The target was a catechol 2,3-dioxygenase-like lactoylglutathione lyase family enzyme from Sphingobacteriaceae.

Target sequence: MKLNHIGFAVTEVPATVEMLETYFGMVRAPQTPVSSKMAFLLDKNGSLITFFKTDDAVYPQIFHIGFMQETVEQVKELHEKITAGGYNPEEIREEHGRITFYFMAPGGFMVEVNSLIEEKRPELKDKVNSN

Starting minibinder sequence: SSSSEEELQKRVDKTVAKLQKEVKKVKKEIKKVSKEEADALIKTVANKVFKAMDKIPDSLVASFQPVAPLLADLLKAQ

All structures and outcomes here were computed rather than measured, so real binding may differ.

F50M/A68G likely disfavored complex formation, going by the prediction. In the binder's second helix, Met50 reached the same target residues as Phe50 (Thr32, Pro33, Ser35, Met38 and Phe40), while in the third helix Gly68 only grazed target Phe52, where Ala68 had packed. New contacts from binder Asn47 and Val49 did not compensate. Either the lost ring or a helix-loosening glycine could have been responsible.

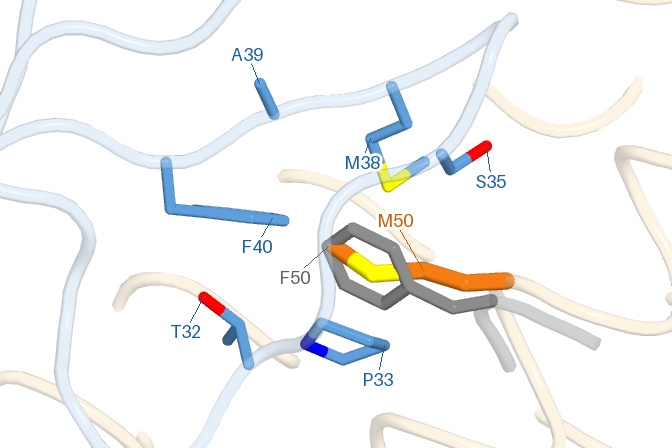
F50M beside target Thr32, Pro33, Ser35, Met38 and Phe40, with the old side chain gray, the new one orange and target residues blue. Only one of the repeated predictions is pictured each time, with dashes for its possible hydrogen bonds; the description keeps to bonds found in a majority of the models.

For D58Y, the model expected binding to fall. Asp58, in the binder's third helix, had formed salt bridges with target Lys37 and Lys53. Tyrosine lay against both and removed a like-charge pairing with target Asp55, but the salt bridges were apparently worth more.

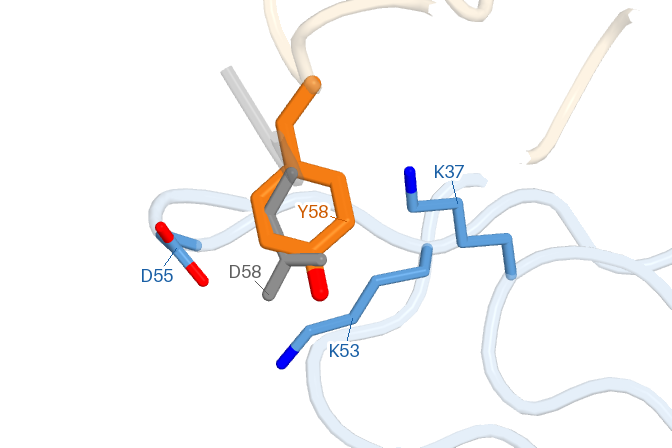
D58Y with target Lys37, Lys53 and Asp55.

The predicted effect of F50H on binding, judged against the incumbent, was a large reduction. Histidine kept target Thr32, Pro33 and Met38 but lost Ser35 and Phe40. A smaller, more polar ring probably covered this largely nonpolar patch poorly.

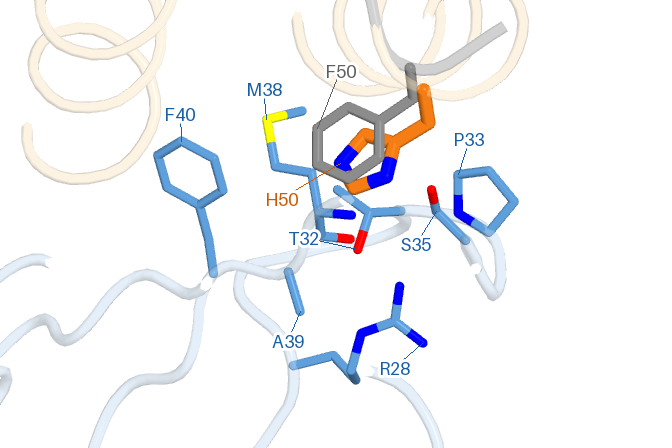
F50H among target Thr32, Pro33, Ser35, Met38 and Phe40.

The way I read the prediction, D54N/P69S was a gain for binding, and it became the incumbent. Binder Asn54 retained aspartate's hydrogen bond to target Ser35, and Ser69, like proline, only brushed target His5. Binder Gln65 and Ala72 picked up contacts with target Phe52 and Phe40, respectively. Removing a charge or a helical proline may have helped, but neither change was tested alone.

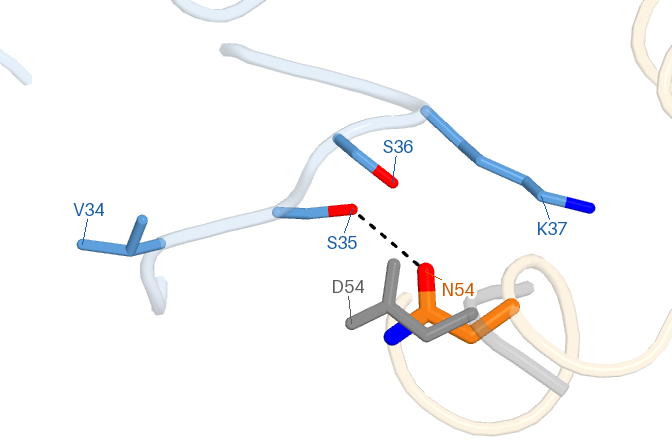
D54N near target Val34, Ser35, Ser36 and Lys37.

For N54M, predicted affinity showed no real departure from the incumbent, so asparagine stayed. Methionine traded the hydrogen bond to target Ser35 for packing against target Lys37, suggesting that this bond from the second helix was replaceable.

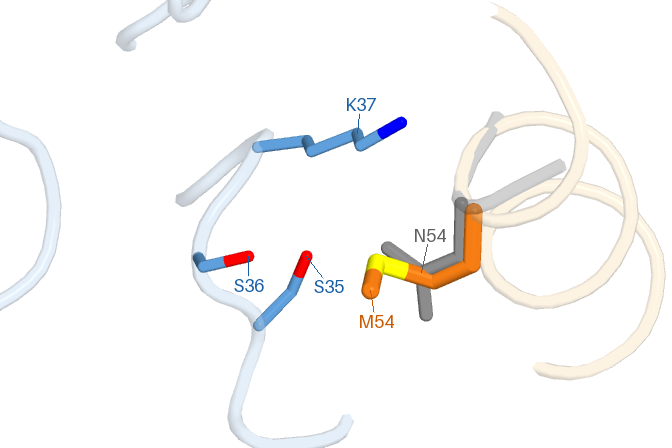
N54M with target Ser35, Ser36 and Lys37.

M53L was favorable for modelled binding and was carried forward. Both side chains rested against target Lys37 and Met38, so the contacts did not explain the gain. Perhaps the less flexible leucine filled the same space at a lower cost in ordering.

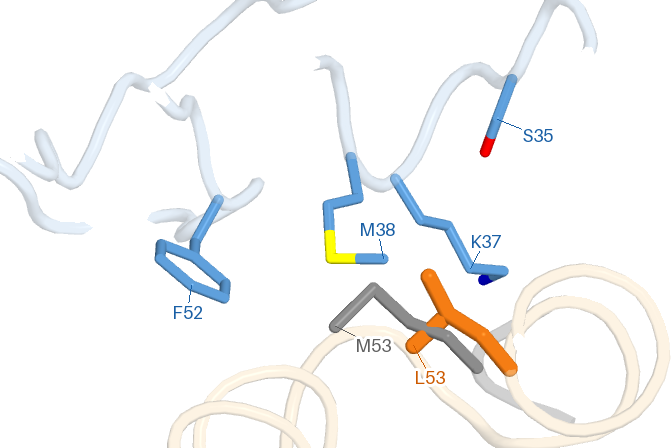
M53L beside target Ser35, Lys37, Met38 and Phe52.

S69T/L75Q was predicted to strongly disfavor complex formation. Binder Leu75 had nestled against target Ala29, Gln31, Thr32 and Phe40. Glutamine kept only Phe40 and added a hydrogen bond to the backbone of target Pro30, while binder Thr69 made no lasting contact. I suspected the lost hydrophobic packing, though the pairing left that open.

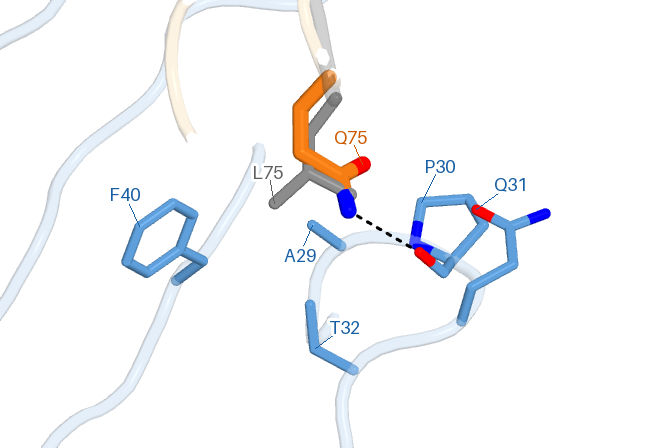
L75Q with target Ala29, Pro30, Gln31, Thr32 and Phe40.

For D39A, the model expected binding to drop. Asp39, in the binder's second helix, had hydrogen-bonded to target Gln31, which alanine hardly reached. That polar contact seemed useful, and a methyl group could not replace it.

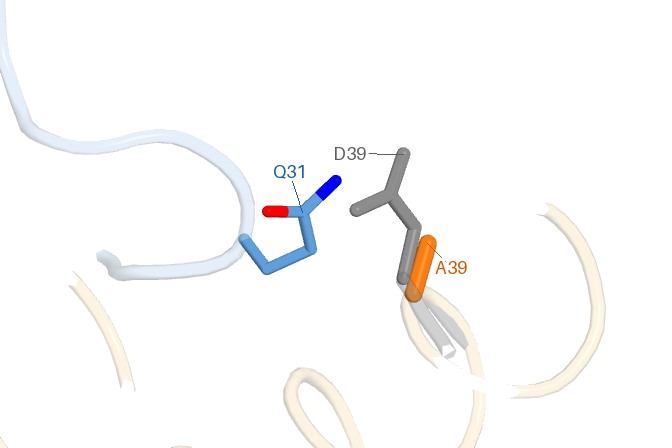
D39A next to target Gln31.

The effect of F50H, now judged against the updated incumbent, was again a large reduction in predicted binding. This time histidine hydrogen-bonded to target Thr32, Ser35 and the Pro33 backbone, but it still missed target Phe40. Binder Asn54 also lost its bond to target Ser35, and binder Ala72 its contact with target Phe40. The new hydrogen bonds were apparently a poor substitute for phenylalanine's broad nonpolar face.

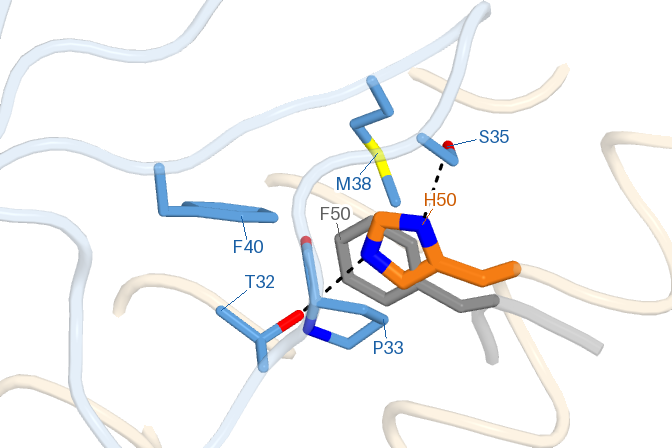
F50H with target Thr32, Pro33, Ser35, Met38 and Phe40.

As I saw it, A46S was a non-event for predicted binding, and it was not kept. Binder Ala46 had skimmed target Gln31 and Thr32 from the second helix, and serine sat more closely against Thr32 without evident benefit.

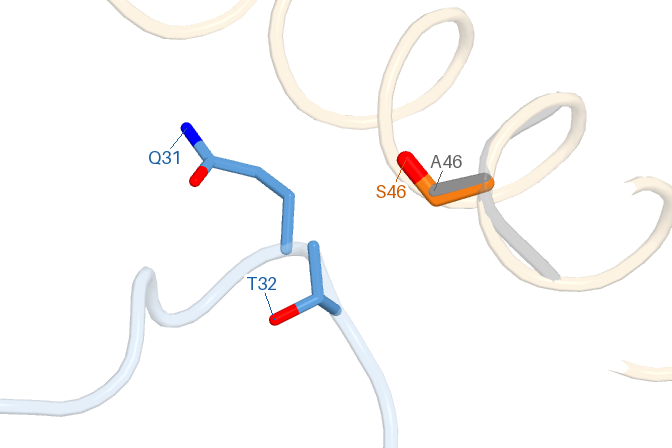
A46S near target Gln31 and Thr32.

With V61E, computed affinity declined from the incumbent. Binder Val61 had packed against target Lys37 and Phe52, whereas glutamate formed a salt bridge with the lysine and let go of the ring. The binder also lost Asn54's bond to target Ser35 and Asp58's packing against target Lys53. Nonpolar contact probably suited this third-helix position better than another charge pair.

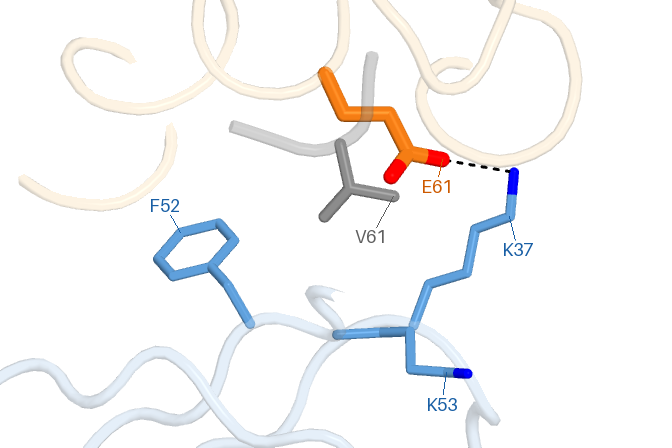
V61E beside target Lys37, Phe52 and Lys53.

K76L was favorable for predicted binding and joined the incumbent. Near the end of the binder's third helix, Lys76 had hydrogen-bonded to the backbones of target Asn4 and Gly46 and touched Asn4 and Leu48. Leucine gave up those bonds and packed against target His5 and Leu48. These strand residues may have preferred a compact hydrophobic neighbor to a flexible, charged one.

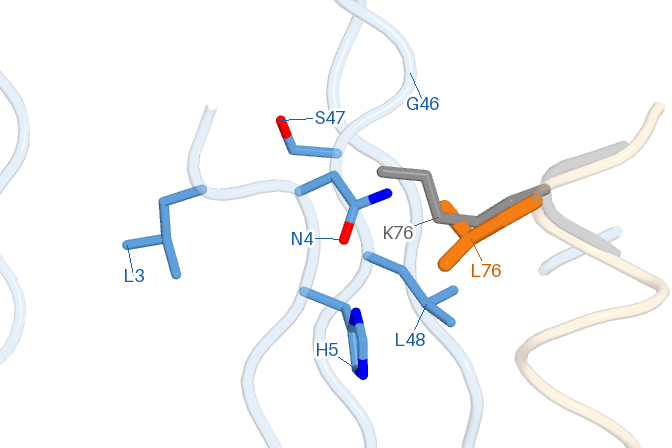
K76L among target Asn4, His5, Gly46 and Leu48.

S4T likely left complex formation unaffected, according to the model, and serine was retained. Neither side chain made steady contact with the target from this spot in the binder's first helix.

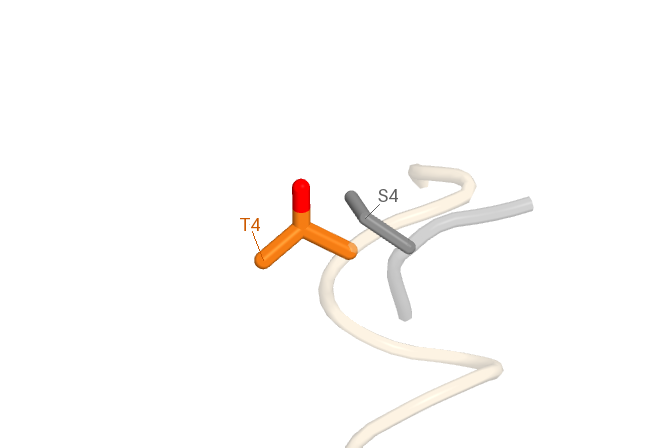
S4T, with no target residue near enough to draw.

For I42L/L75A, the model expected binding to fall. Binder Leu42 met target Gln31 as isoleucine had, but Ala75 lost target Phe40 and only grazed the loop at Ala29, Pro30 and Thr32. Among other shifts, binder Asp39 lost its hydrogen bond to target Gln31, while binder Asp58 gained a salt bridge to target Lys53. Shrinking residue 75 looked the likelier cause, although this variant did not isolate it.

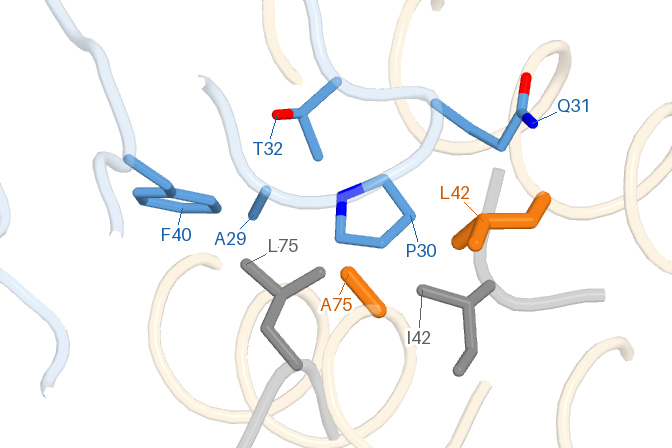
I42L/L75A with target Ala29, Pro30, Gln31, Thr32 and Phe40.

The modelled effect of A46Q/A68F on binding, relative to the incumbent, was a large reduction. Binder Gln46 added hydrogen bonds to target Thr32 and the backbones of Pro30 and Gln31, and binder Phe68 touched target Met38 and Phe52, as alanine already had. Meanwhile, binder Asp39 and Ile42 lost their interactions with target Gln31, and binder Val61 came off target Phe52. Extra bulk at one or both sites may have displaced those neighbors.

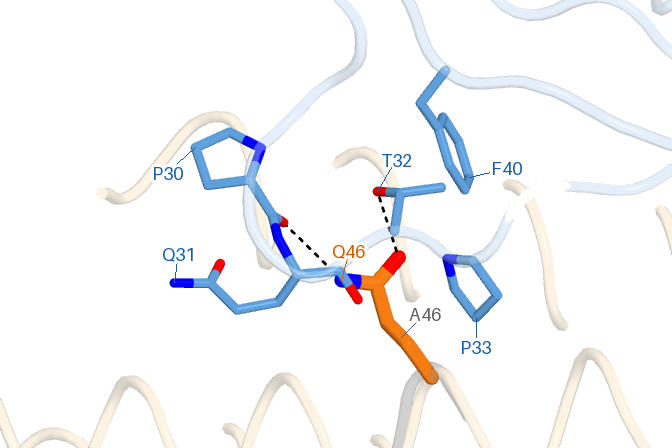
A46Q near target Pro30, Gln31, Thr32, Pro33 and Phe40.

To my eye, A46T/F50S was a heavy loss for predicted binding. Binder Ser50 exchanged all of phenylalanine's packing for a hydrogen bond to the target's Val34 backbone. Binder Thr46 settled against target Thr32 and Pro33, but binder Lys43, Leu53 and Ala72 each lost a contact. Given the histidine variants, the missing ring was the more plausible cause, though threonine may have contributed.

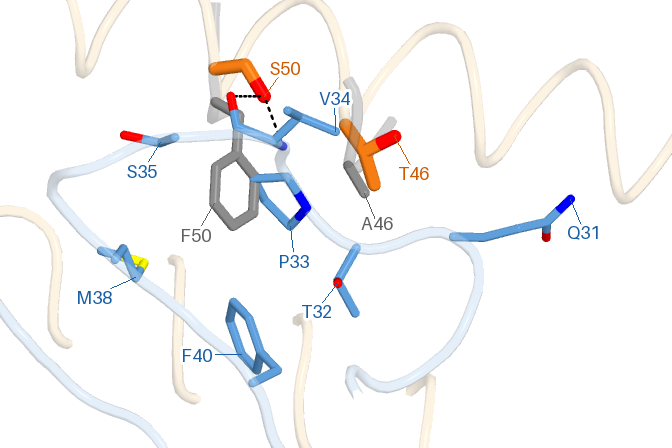
A46T/F50S with target Thr32, Pro33, Val34, Met38 and Phe40.

For Q65I, expected affinity stayed about level with the incumbent, which kept its glutamine. Both residues leaned on target Phe52 from the third helix, and making that contact more hydrophobic brought no apparent advantage.

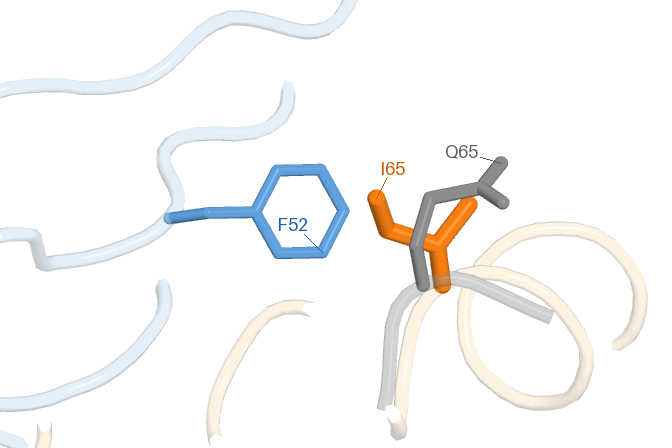
Q65I beside target Phe52.

The best design overall carried M53L/D54N/P69S/K76L. It was predicted to bind far better than the start, with a confidently modelled interface.

Final sequence: SSSSEEELQKRVDKTVAKLQKEVKKVKKEIKKVSKEEADALIKTVANKVFKALNKIPDSLVASFQPVASLLADLLLAQ

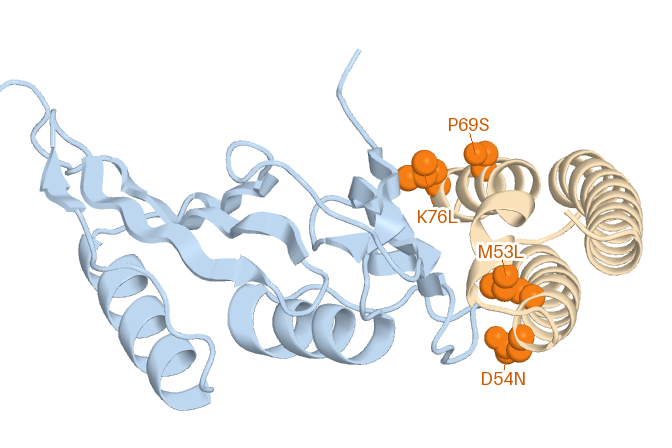
The final complex, with the target pale blue, the binder pale orange and side chains that differ from the start as orange spheres.

Against this target, the predictions favored hydrophobic packing from the binder's second and third helices. The clearest requirement was phenylalanine at binder position 50, spanning target Thr32, Pro33, Ser35, Met38 and Phe40. Leucine was preferred at 53, against target Lys37 and Met38, and at 76, against target His5 and Leu48. Valine suited 61, beside target Phe52. Binder Leu75 and a small Ala68 also looked important, though that evidence came only from paired changes.

Around this core, the model favored binder Asp39 facing target Gln31 and binder Asp58 beside target Lys37 and Lys53. Binder Asn54 and Ser69 helped as a pair, and there was room for methionine at 54, isoleucine at 65 and serine at 46. The predictions argued against removing either aspartate, enlarging 46 and 68 together, and trading the packing at 50, 61 or 75 for a new hydrogen bond or salt bridge.